Designing a minibinder against a MarR family regulator

The target is a MarR family winged helix-turn-helix transcriptional regulator from Williamsia.

Target sequence: MDDDTAIVADLFDHLVRAQILLWNAVDGRLRADHDLPLSWFEPMRVIASRDHARVRDIATTLLVTDGGASKLVDRIAAAGFLHRHRHPDDGRAAWLELSDSGRQVLAAAEASFHDELSRRLGSTMSADHIRELAGSLAILRTVAASAGSASADR

Starting binder sequence: MLSFEELKELAEERILEVFKENEELREKFLKKLEEAASDIDAFFDFSEEFISAARKYAKKNVKDPKKLQFNLSNLGNHVYQFEAFQ

Co-folded model of the target and the binder:
Amino acid sequence: MDDDTAIVADLFDHLVRAQILLWNAVDGRLRADHDLPLSWFEPMRVIASRDHARVRDIATTLLVTDGGASKLVDRIAAAGFLHRHRHPDDGRAAWLELSDSGRQVLAAAEASFHDELSRRLGSTMSADHIRELAGSLAILRTVAASAGSASADR
Amino acid sequence: MLSFEELKELAEERILEVFKENEELREKFLKKLEEAASDIDAFFDFSEEFISAARKYAKKNVKDPKKLQFNLSNLGNHVYQFEAFQ
């Protein structure tokens, strides 16, 4: 094993475990403060970030299936945090909107989300280091998303 | 990602762990898990009910609940992944 091979395996191992640790920490905080799963917080943020959000917007943003996103939306709606709307002339063009209570809980949860991450990351990482890491992860997302479009193209 | 059978096994393990000292809650949630075992949507509803109750119980009844609460979030993450890829 040379060092170059070990570096990429180490990167992958750290990424996977860091995601698990951070996910569980943030989920625990949101449930403690707001009785809100992180898995609901994420779709609600997508809905809040755009006009006439659709289930497909959740699926593409969060990298889940349309069916999975639709089931999450159903659960969040049943809790009273969002509404599905239908266009009068087009039964396929349904769109999503947060309810007033959904907007309120999302706003409160965003404060808890930021506080938990700041506490965990900020104790050992400077803002510049966090910014640099975020930039590297953004590049990684682009590289990972281009699977199947190999260097065969010029 | 865990299979549906593996999710049910994980949920059972968490019920036994959290409610080790409370037979009534343990048997209540084991029965609810059994009733939801063949219906994926019922299992999702069960899992959120269980996690919420288990976190509340652990906060009041366990001296250091942090590990149990971490494990409950981990269960929730596995359930979410399974639902998200239906």

Every structure and effect described here is a computed prediction about the binding interface, not a measurement.

1. We begin by mutating the binder's alanine 84 to methionine. The alanine rests against target Val64 and hydrogen-bonds through its backbone to Thr65. This mutation is expected to hurt. Methionine keeps those contacts and reaches target Gly68 and Leu72, but binder Glu83 stops leaning on target Lys71, so the longer side chain may crowd its neighbor.

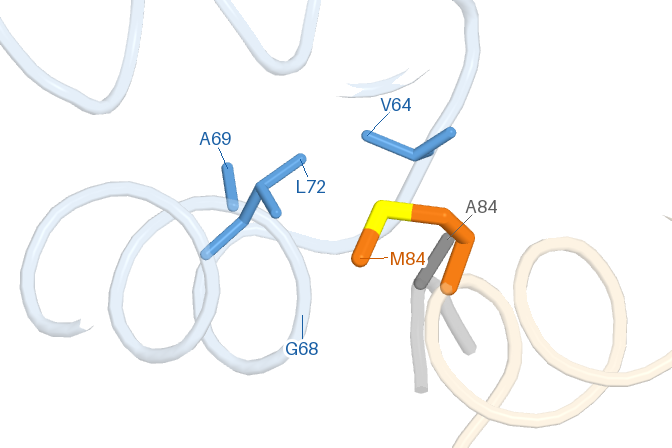
Alanine 84 to methionine is shown near target Val64, Gly68, Ala69 and Leu72, with the old side chain gray, the new one orange and the target blue. Here and below, any dashes link polar atoms that lie close in one sampled model; a bond that most other predictions lack is treated as absent in the text.

2. Next, the binder's asparagine 74, which hydrogen-bonds to target Asn24, goes to alanine. The mutation is predicted to be tolerated, with no real gain. Alanine only grazes Asn24, suggesting that the bond contributes little. The starting design remains the incumbent, our best so far.

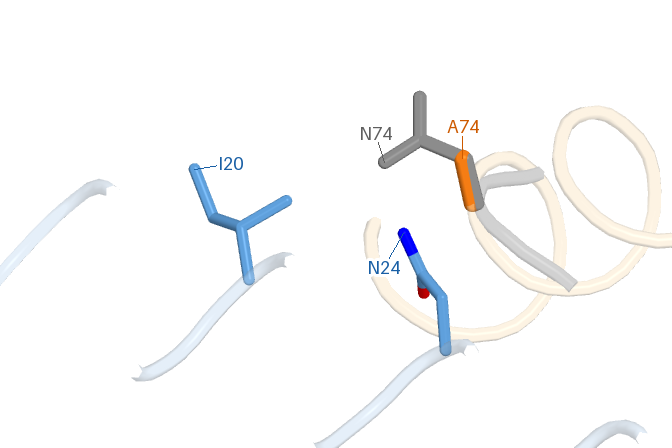
Asparagine 74 to alanine is shown beside target Ile20 and Asn24.

3. This candidate combines phenylalanine 70 to tryptophan, serine 73 to aspartate and glutamate 83 to proline. Phe70 lies against target Leu21 and Asn24, Ser73 hydrogen-bonds to Asp27 and the Gly28 backbone, and Glu83 touches Lys71 and pairs with Arg75. The predicted effect is strongly negative, and the binder cannot be placed reliably. Aspartate may repel target Asp27 and proline may disrupt the helix, but we cannot separate the causes.

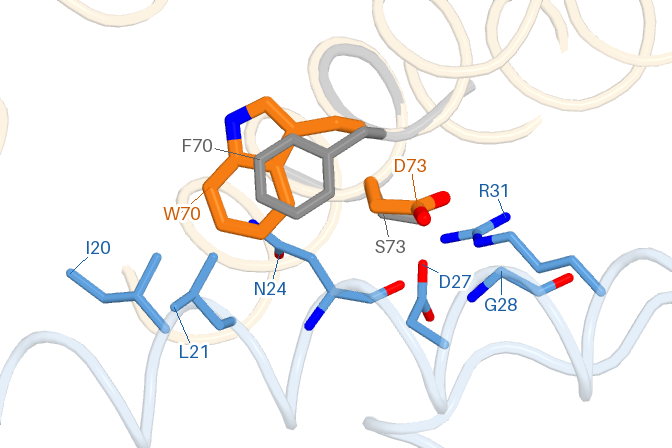
Serine 73 to aspartate and phenylalanine 70 to tryptophan are overlaid on the earlier pose, near target Leu21, Asn24, Asp27 and Gly28.

4. Now we take phenylalanine 44, which sits against target Arg75, to leucine. The predicted effect is neutral, so the incumbent stays. Leucine still meets Arg75, and a smaller hydrophobic group apparently suffices in this setting.

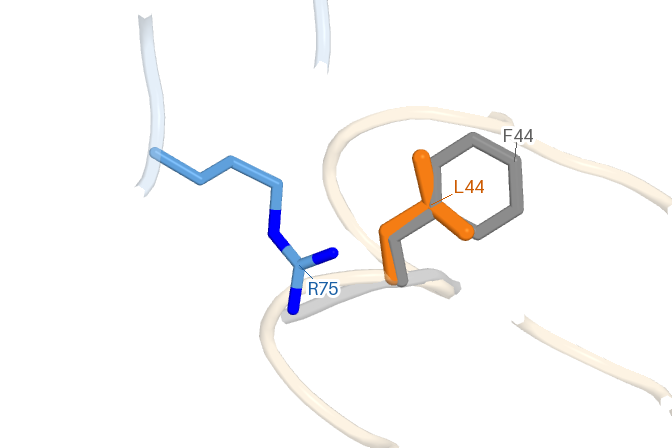
Phenylalanine 44 to leucine is shown against target Arg75.

5. The binder's glutamate 48 forms a salt bridge with target Arg31, and here it goes to arginine. This is predicted to be severely damaging. No dependable binding arrangement emerges, probably because an attractive pair becomes two positive charges facing each other.

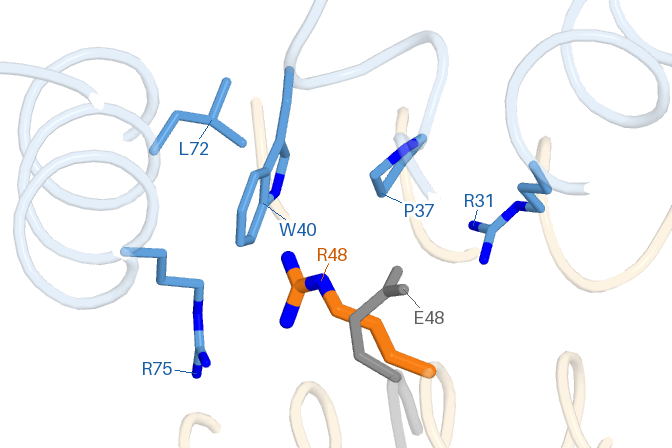
Glutamate 48 to arginine is shown near target Arg31, Pro37, Trp40, Leu72 and Arg75.

6. We mutate glutamate 83 to phenylalanine. The glutamate touches target Lys71 and forms a salt bridge with Arg75. The mutation is expected to help greatly, and this candidate becomes the incumbent. The ring lies against target Lys71, Leu72 and Arg75. Lysine and arginine have long hydrocarbon stems, and covering these along with the leucine seems worth more than the lost charge pair.

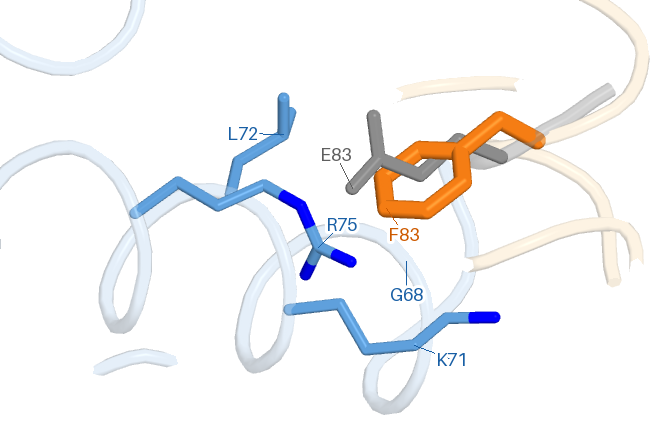
Glutamate 83 to phenylalanine is shown among target Gly68, Lys71, Leu72 and Arg75.

7. With Phe83 in place, we try isoleucine 51 to valine, serine 73 to isoleucine and glutamine 86 to asparagine. Ile51 contacts target Arg31, Ser73 bonds to Asp27 and Gly28, and Gln86 brushes Thr65 and Lys71. Together they are expected to hurt badly, leaving the binder's position uncertain. Isoleucine cannot make serine's side-chain hydrogen bonds, which is one possible cause among several.

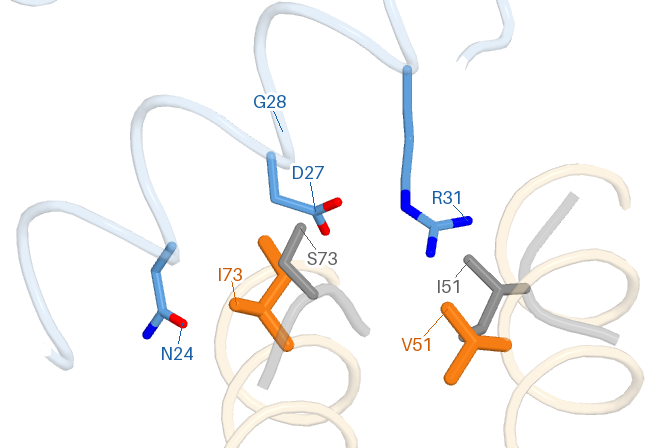
Serine 73 to isoleucine and isoleucine 51 to valine are shown near target Asn24, Asp27, Gly28 and Arg31.

8. We return to phenylalanine 44 to leucine, with the original ring still against target Arg75. On this incumbent, the predicted effect is negative. Leucine touches both Arg75 and Lys71 of the target, so the contacts do not explain the decline. Perhaps the ring matters more once binder Phe83 shares this patch.

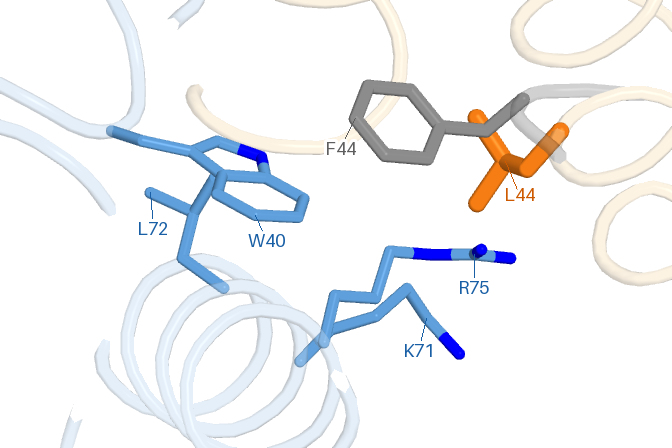
Phenylalanine 44 to leucine is shown near target Trp40, Lys71, Leu72 and Arg75.

9. Here we combine aspartate 41 to glutamate, phenylalanine 44 to isoleucine and phenylalanine 85 to arginine. Asp41 pairs with target Lys71, Phe44 meets Arg75, and Phe85 meets Val64. The set is predicted to be tolerated, without displacing the incumbent. Glu41 bridges to both Lys71 and Arg75, Ile44 keeps its partner, and Arg85 adds hydrogen bonds to the target backbone at Leu62 and Leu63. Binder Phe83 loses touch with Arg75, however, so gains and losses may cancel.

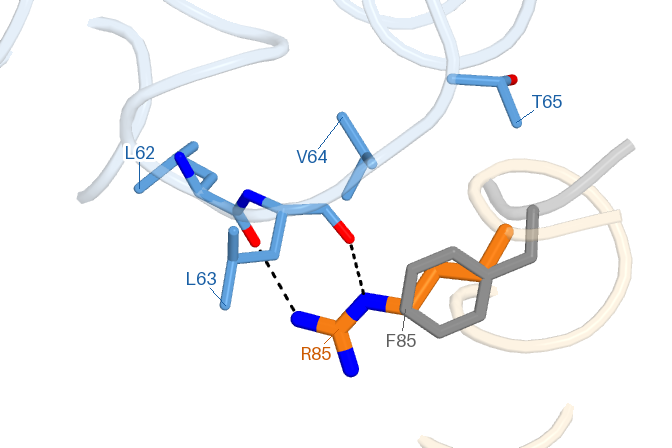
Phenylalanine 85 to arginine is shown beside target Leu62, Leu63, Val64 and Thr65.

10. Next comes phenylalanine 44 to lysine, again replacing the ring against target Arg75. The predicted effect is sharply negative, with no trustworthy placement. Unlike leucine or isoleucine, lysine brings a positive charge, which Arg75 probably repels.

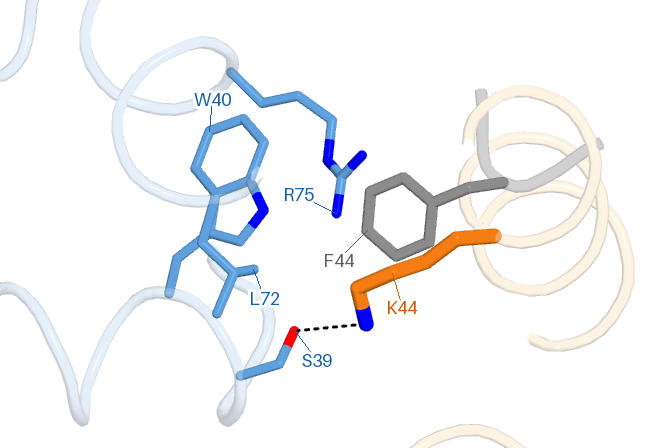
Phenylalanine 44 to lysine is shown near target Ser39, Trp40, Leu72 and Arg75.

11. This candidate carries glutamate 48 to glutamine, phenylalanine 70 to alanine and serine 73 to asparagine. The original residues pair with target Arg31, cover Leu21 and Asn24, and bond to Asp27 and Gly28, respectively. The combination is predicted to be highly damaging, and the complex is poorly defined. Losing the charge, losing the ring or enlarging the serine could each be responsible.

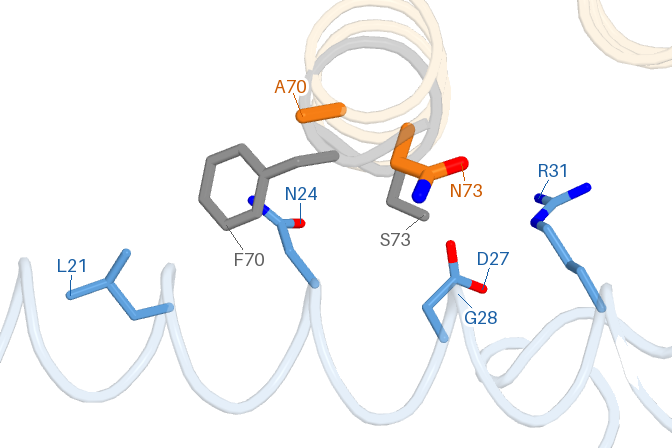
Serine 73 to asparagine and phenylalanine 70 to alanine are shown near target Leu21, Asn24, Asp27, Gly28 and Arg31.

12. We take asparagine 74, with its hydrogen bond to target Asn24, to aspartate. This is expected neither to help nor to hurt, and we keep the incumbent. Aspartate is similar in size and preserves the bond, and its charge seems to matter little.

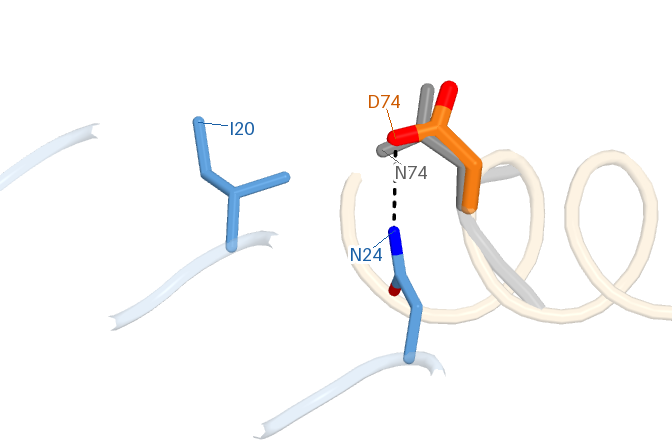
Asparagine 74 to aspartate is shown beside target Ile20 and Asn24.

13. Now the binder's asparagine 71, which has no consistent contact with the target, goes to isoleucine. The mutation is expected to hurt severely, and no credible pose results. Interface contacts cannot account for this, though an effect on the binder's own fold is possible.

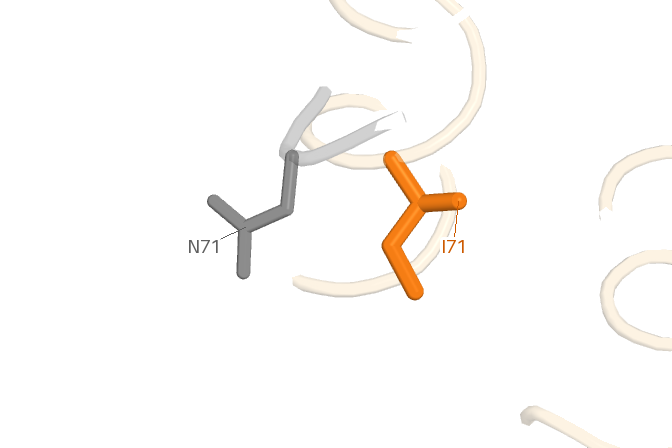
Asparagine 71 to isoleucine is overlaid on the earlier pose, with no target residue close enough to draw.

14. Isoleucine 51, resting against target Arg31, goes to glutamine. The predicted effect is negative. Glutamine only skims target Asp27 and Arg31. Binder Arg55 gains a salt bridge to Asp27, but loses its bond to Gly28 and comes close to the like-charged Arg31. Hydrophobic cover for the stem of Arg31 seems preferable.

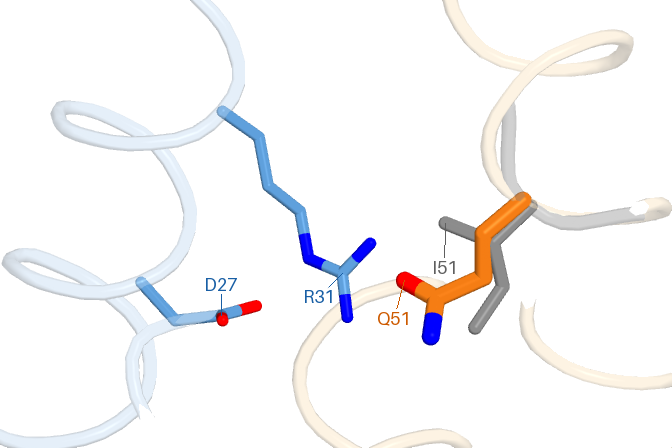
Isoleucine 51 to glutamine is shown near target Asp27 and Arg31.

15. We combine aspartate 41 to asparagine, serine 52 to phenylalanine and phenylalanine 83 to tyrosine. Asp41 pairs with target Lys71, Ser52 lightly touches Asp35, and Phe83 covers Lys71, Leu72 and Arg75. This candidate is predicted to be very damaging, and its docking is unresolved. The lost charge, the bulk near Asp35 and the added hydroxyl are all suspects.

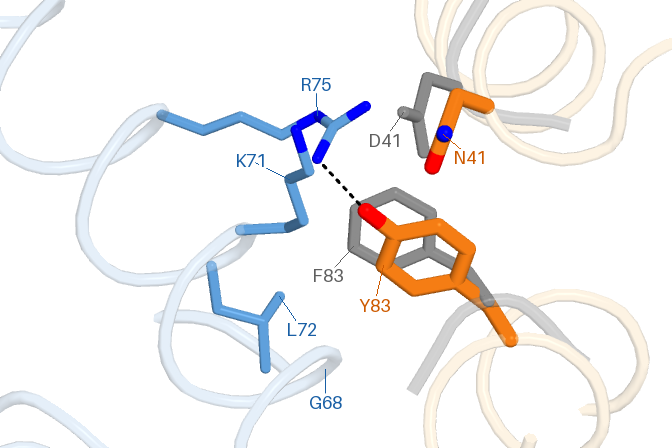
Phenylalanine 83 to tyrosine and aspartate 41 to asparagine are shown near target Gly68, Lys71, Leu72 and Arg75.

16. Next we make arginine 55 to phenylalanine, asparagine 74 to aspartate and asparagine 77 to glutamine. Arg55 bonds to the target's Gly28 backbone and touches Arg31, Asn74 bonds to Asn24, and Asn77 lies against Trp23 and bonds to it. The set is predicted to be advantageous and becomes the incumbent. Phe55 covers target Gly28, Arg31 and Ala32, Asp74 only grazes Asn24, and Gln77 stays against Trp23 while bonding instead to Gln19 and Asn24. Binder Ser52 and Lys56 also gain a hydrogen bond and a salt bridge, respectively, to target Asp35. Replacing a positive charge beside Arg31 with a ring may contribute, but this candidate cannot establish that.

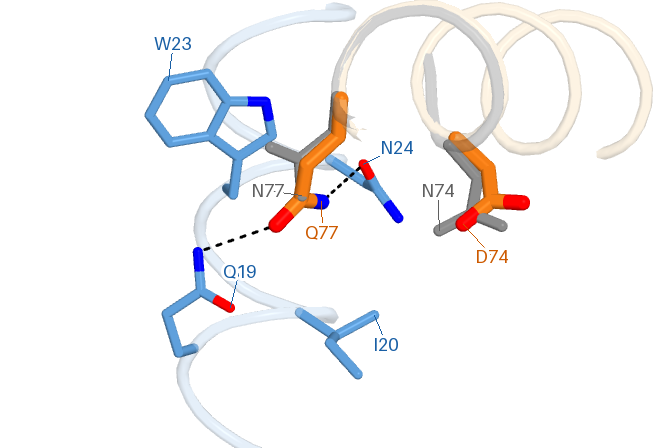
Asparagine 77 to glutamine and asparagine 74 to aspartate are shown near target Gln19, Ile20, Trp23 and Asn24.

17. We take glutamine 77 back to asparagine. The glutamine touches target Trp23 and bonds to Gln19 and Asn24. The predicted effect is positive, giving us a new incumbent. Asparagine restores the hydrogen bond to Trp23, which the shorter side chain seems better placed to make. Since Gln77 is the poorer option and Asp74 alone is neutral, Phe55 probably explains the preceding gain.

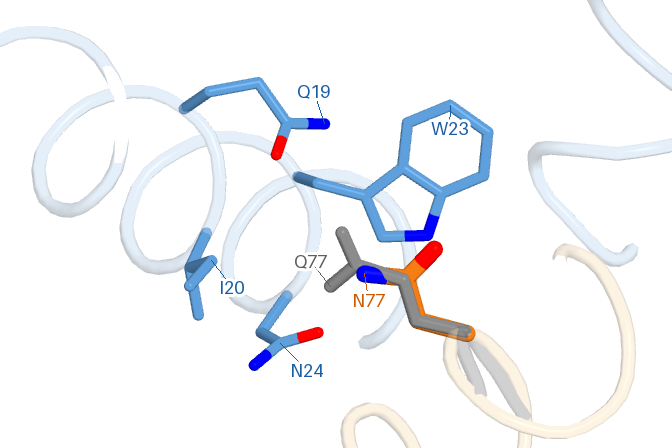
Glutamine 77 to asparagine is shown near target Gln19, Ile20, Trp23 and Asn24.

18. Aspartate 74, which in this incumbent hydrogen-bonds to target Asn24, goes to phenylalanine. This is expected to hurt a great deal. The ring makes only glancing contact with Asn24, and the binder shifts on the target. Because alanine is tolerated here, bulk is a likelier cause than the lost bond.

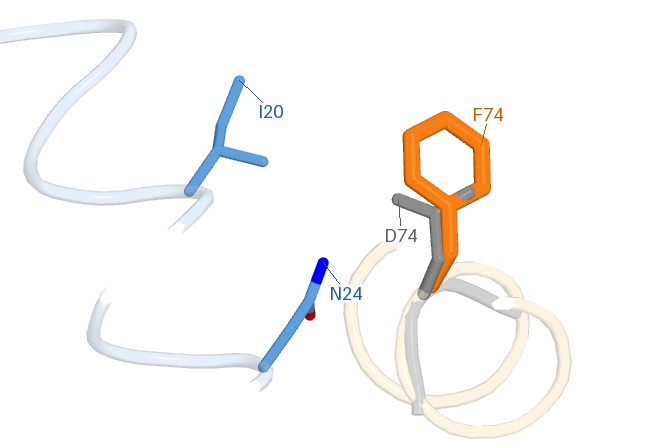
Aspartate 74 to phenylalanine is shown beside target Ile20 and Asn24.

The best design is candidate 17, which carries arginine 55 to phenylalanine, asparagine 74 to aspartate and glutamate 83 to phenylalanine. Its interface is confidently modelled, and it is predicted to be far better than the starting design.

Final binder sequence: MLSFEELKELAEERILEVFKENEELREKFLKKLEEAASDIDAFFDFSEEFISAAFKYAKKNVKDPKKLQFNLSDLGNHVYQFFAFQ

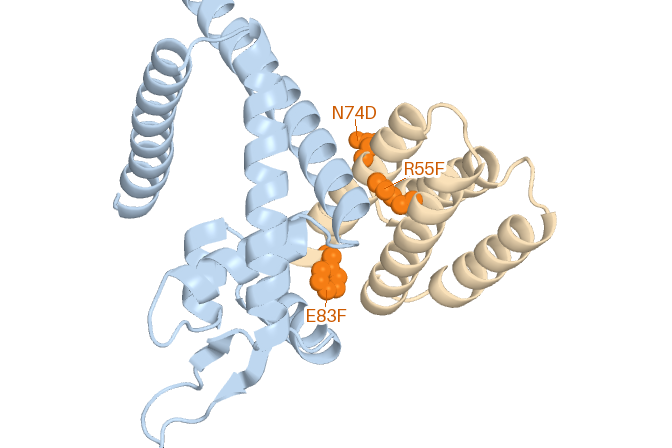
The final complex is shown with the target pale blue, the binder pale orange and the side chains that differ from the start as orange spheres.

So what does this target want? The predictions favor hydrophobic cover for its basic side chains, with acids alongside. Most clearly, they favor binder Phe83 over target Lys71, Leu72 and Arg75, with Phe44 also against Arg75 and acids at 41 and 45 supplying salt bridges. Around target Arg31, they favor Glu48, Ile51 and probably Phe55, while binder Ser52 and Lys56 engage target Asp35.

Along the binder's fourth helix, the predictions favor Asn77 against target Trp23, a small or modest side chain at 74, and alanine at 84. Binder Phe70, Ser73 and Tyr80 also carry the modelled interface, although the first two are mutated only in combinations and Tyr80 is untested. The predictions argue against positive charge at 44 or 48, glutamine at 51, a bulky ring at 74, methionine at 84, and isoleucine at 71, even though that position makes no steady contact with the target.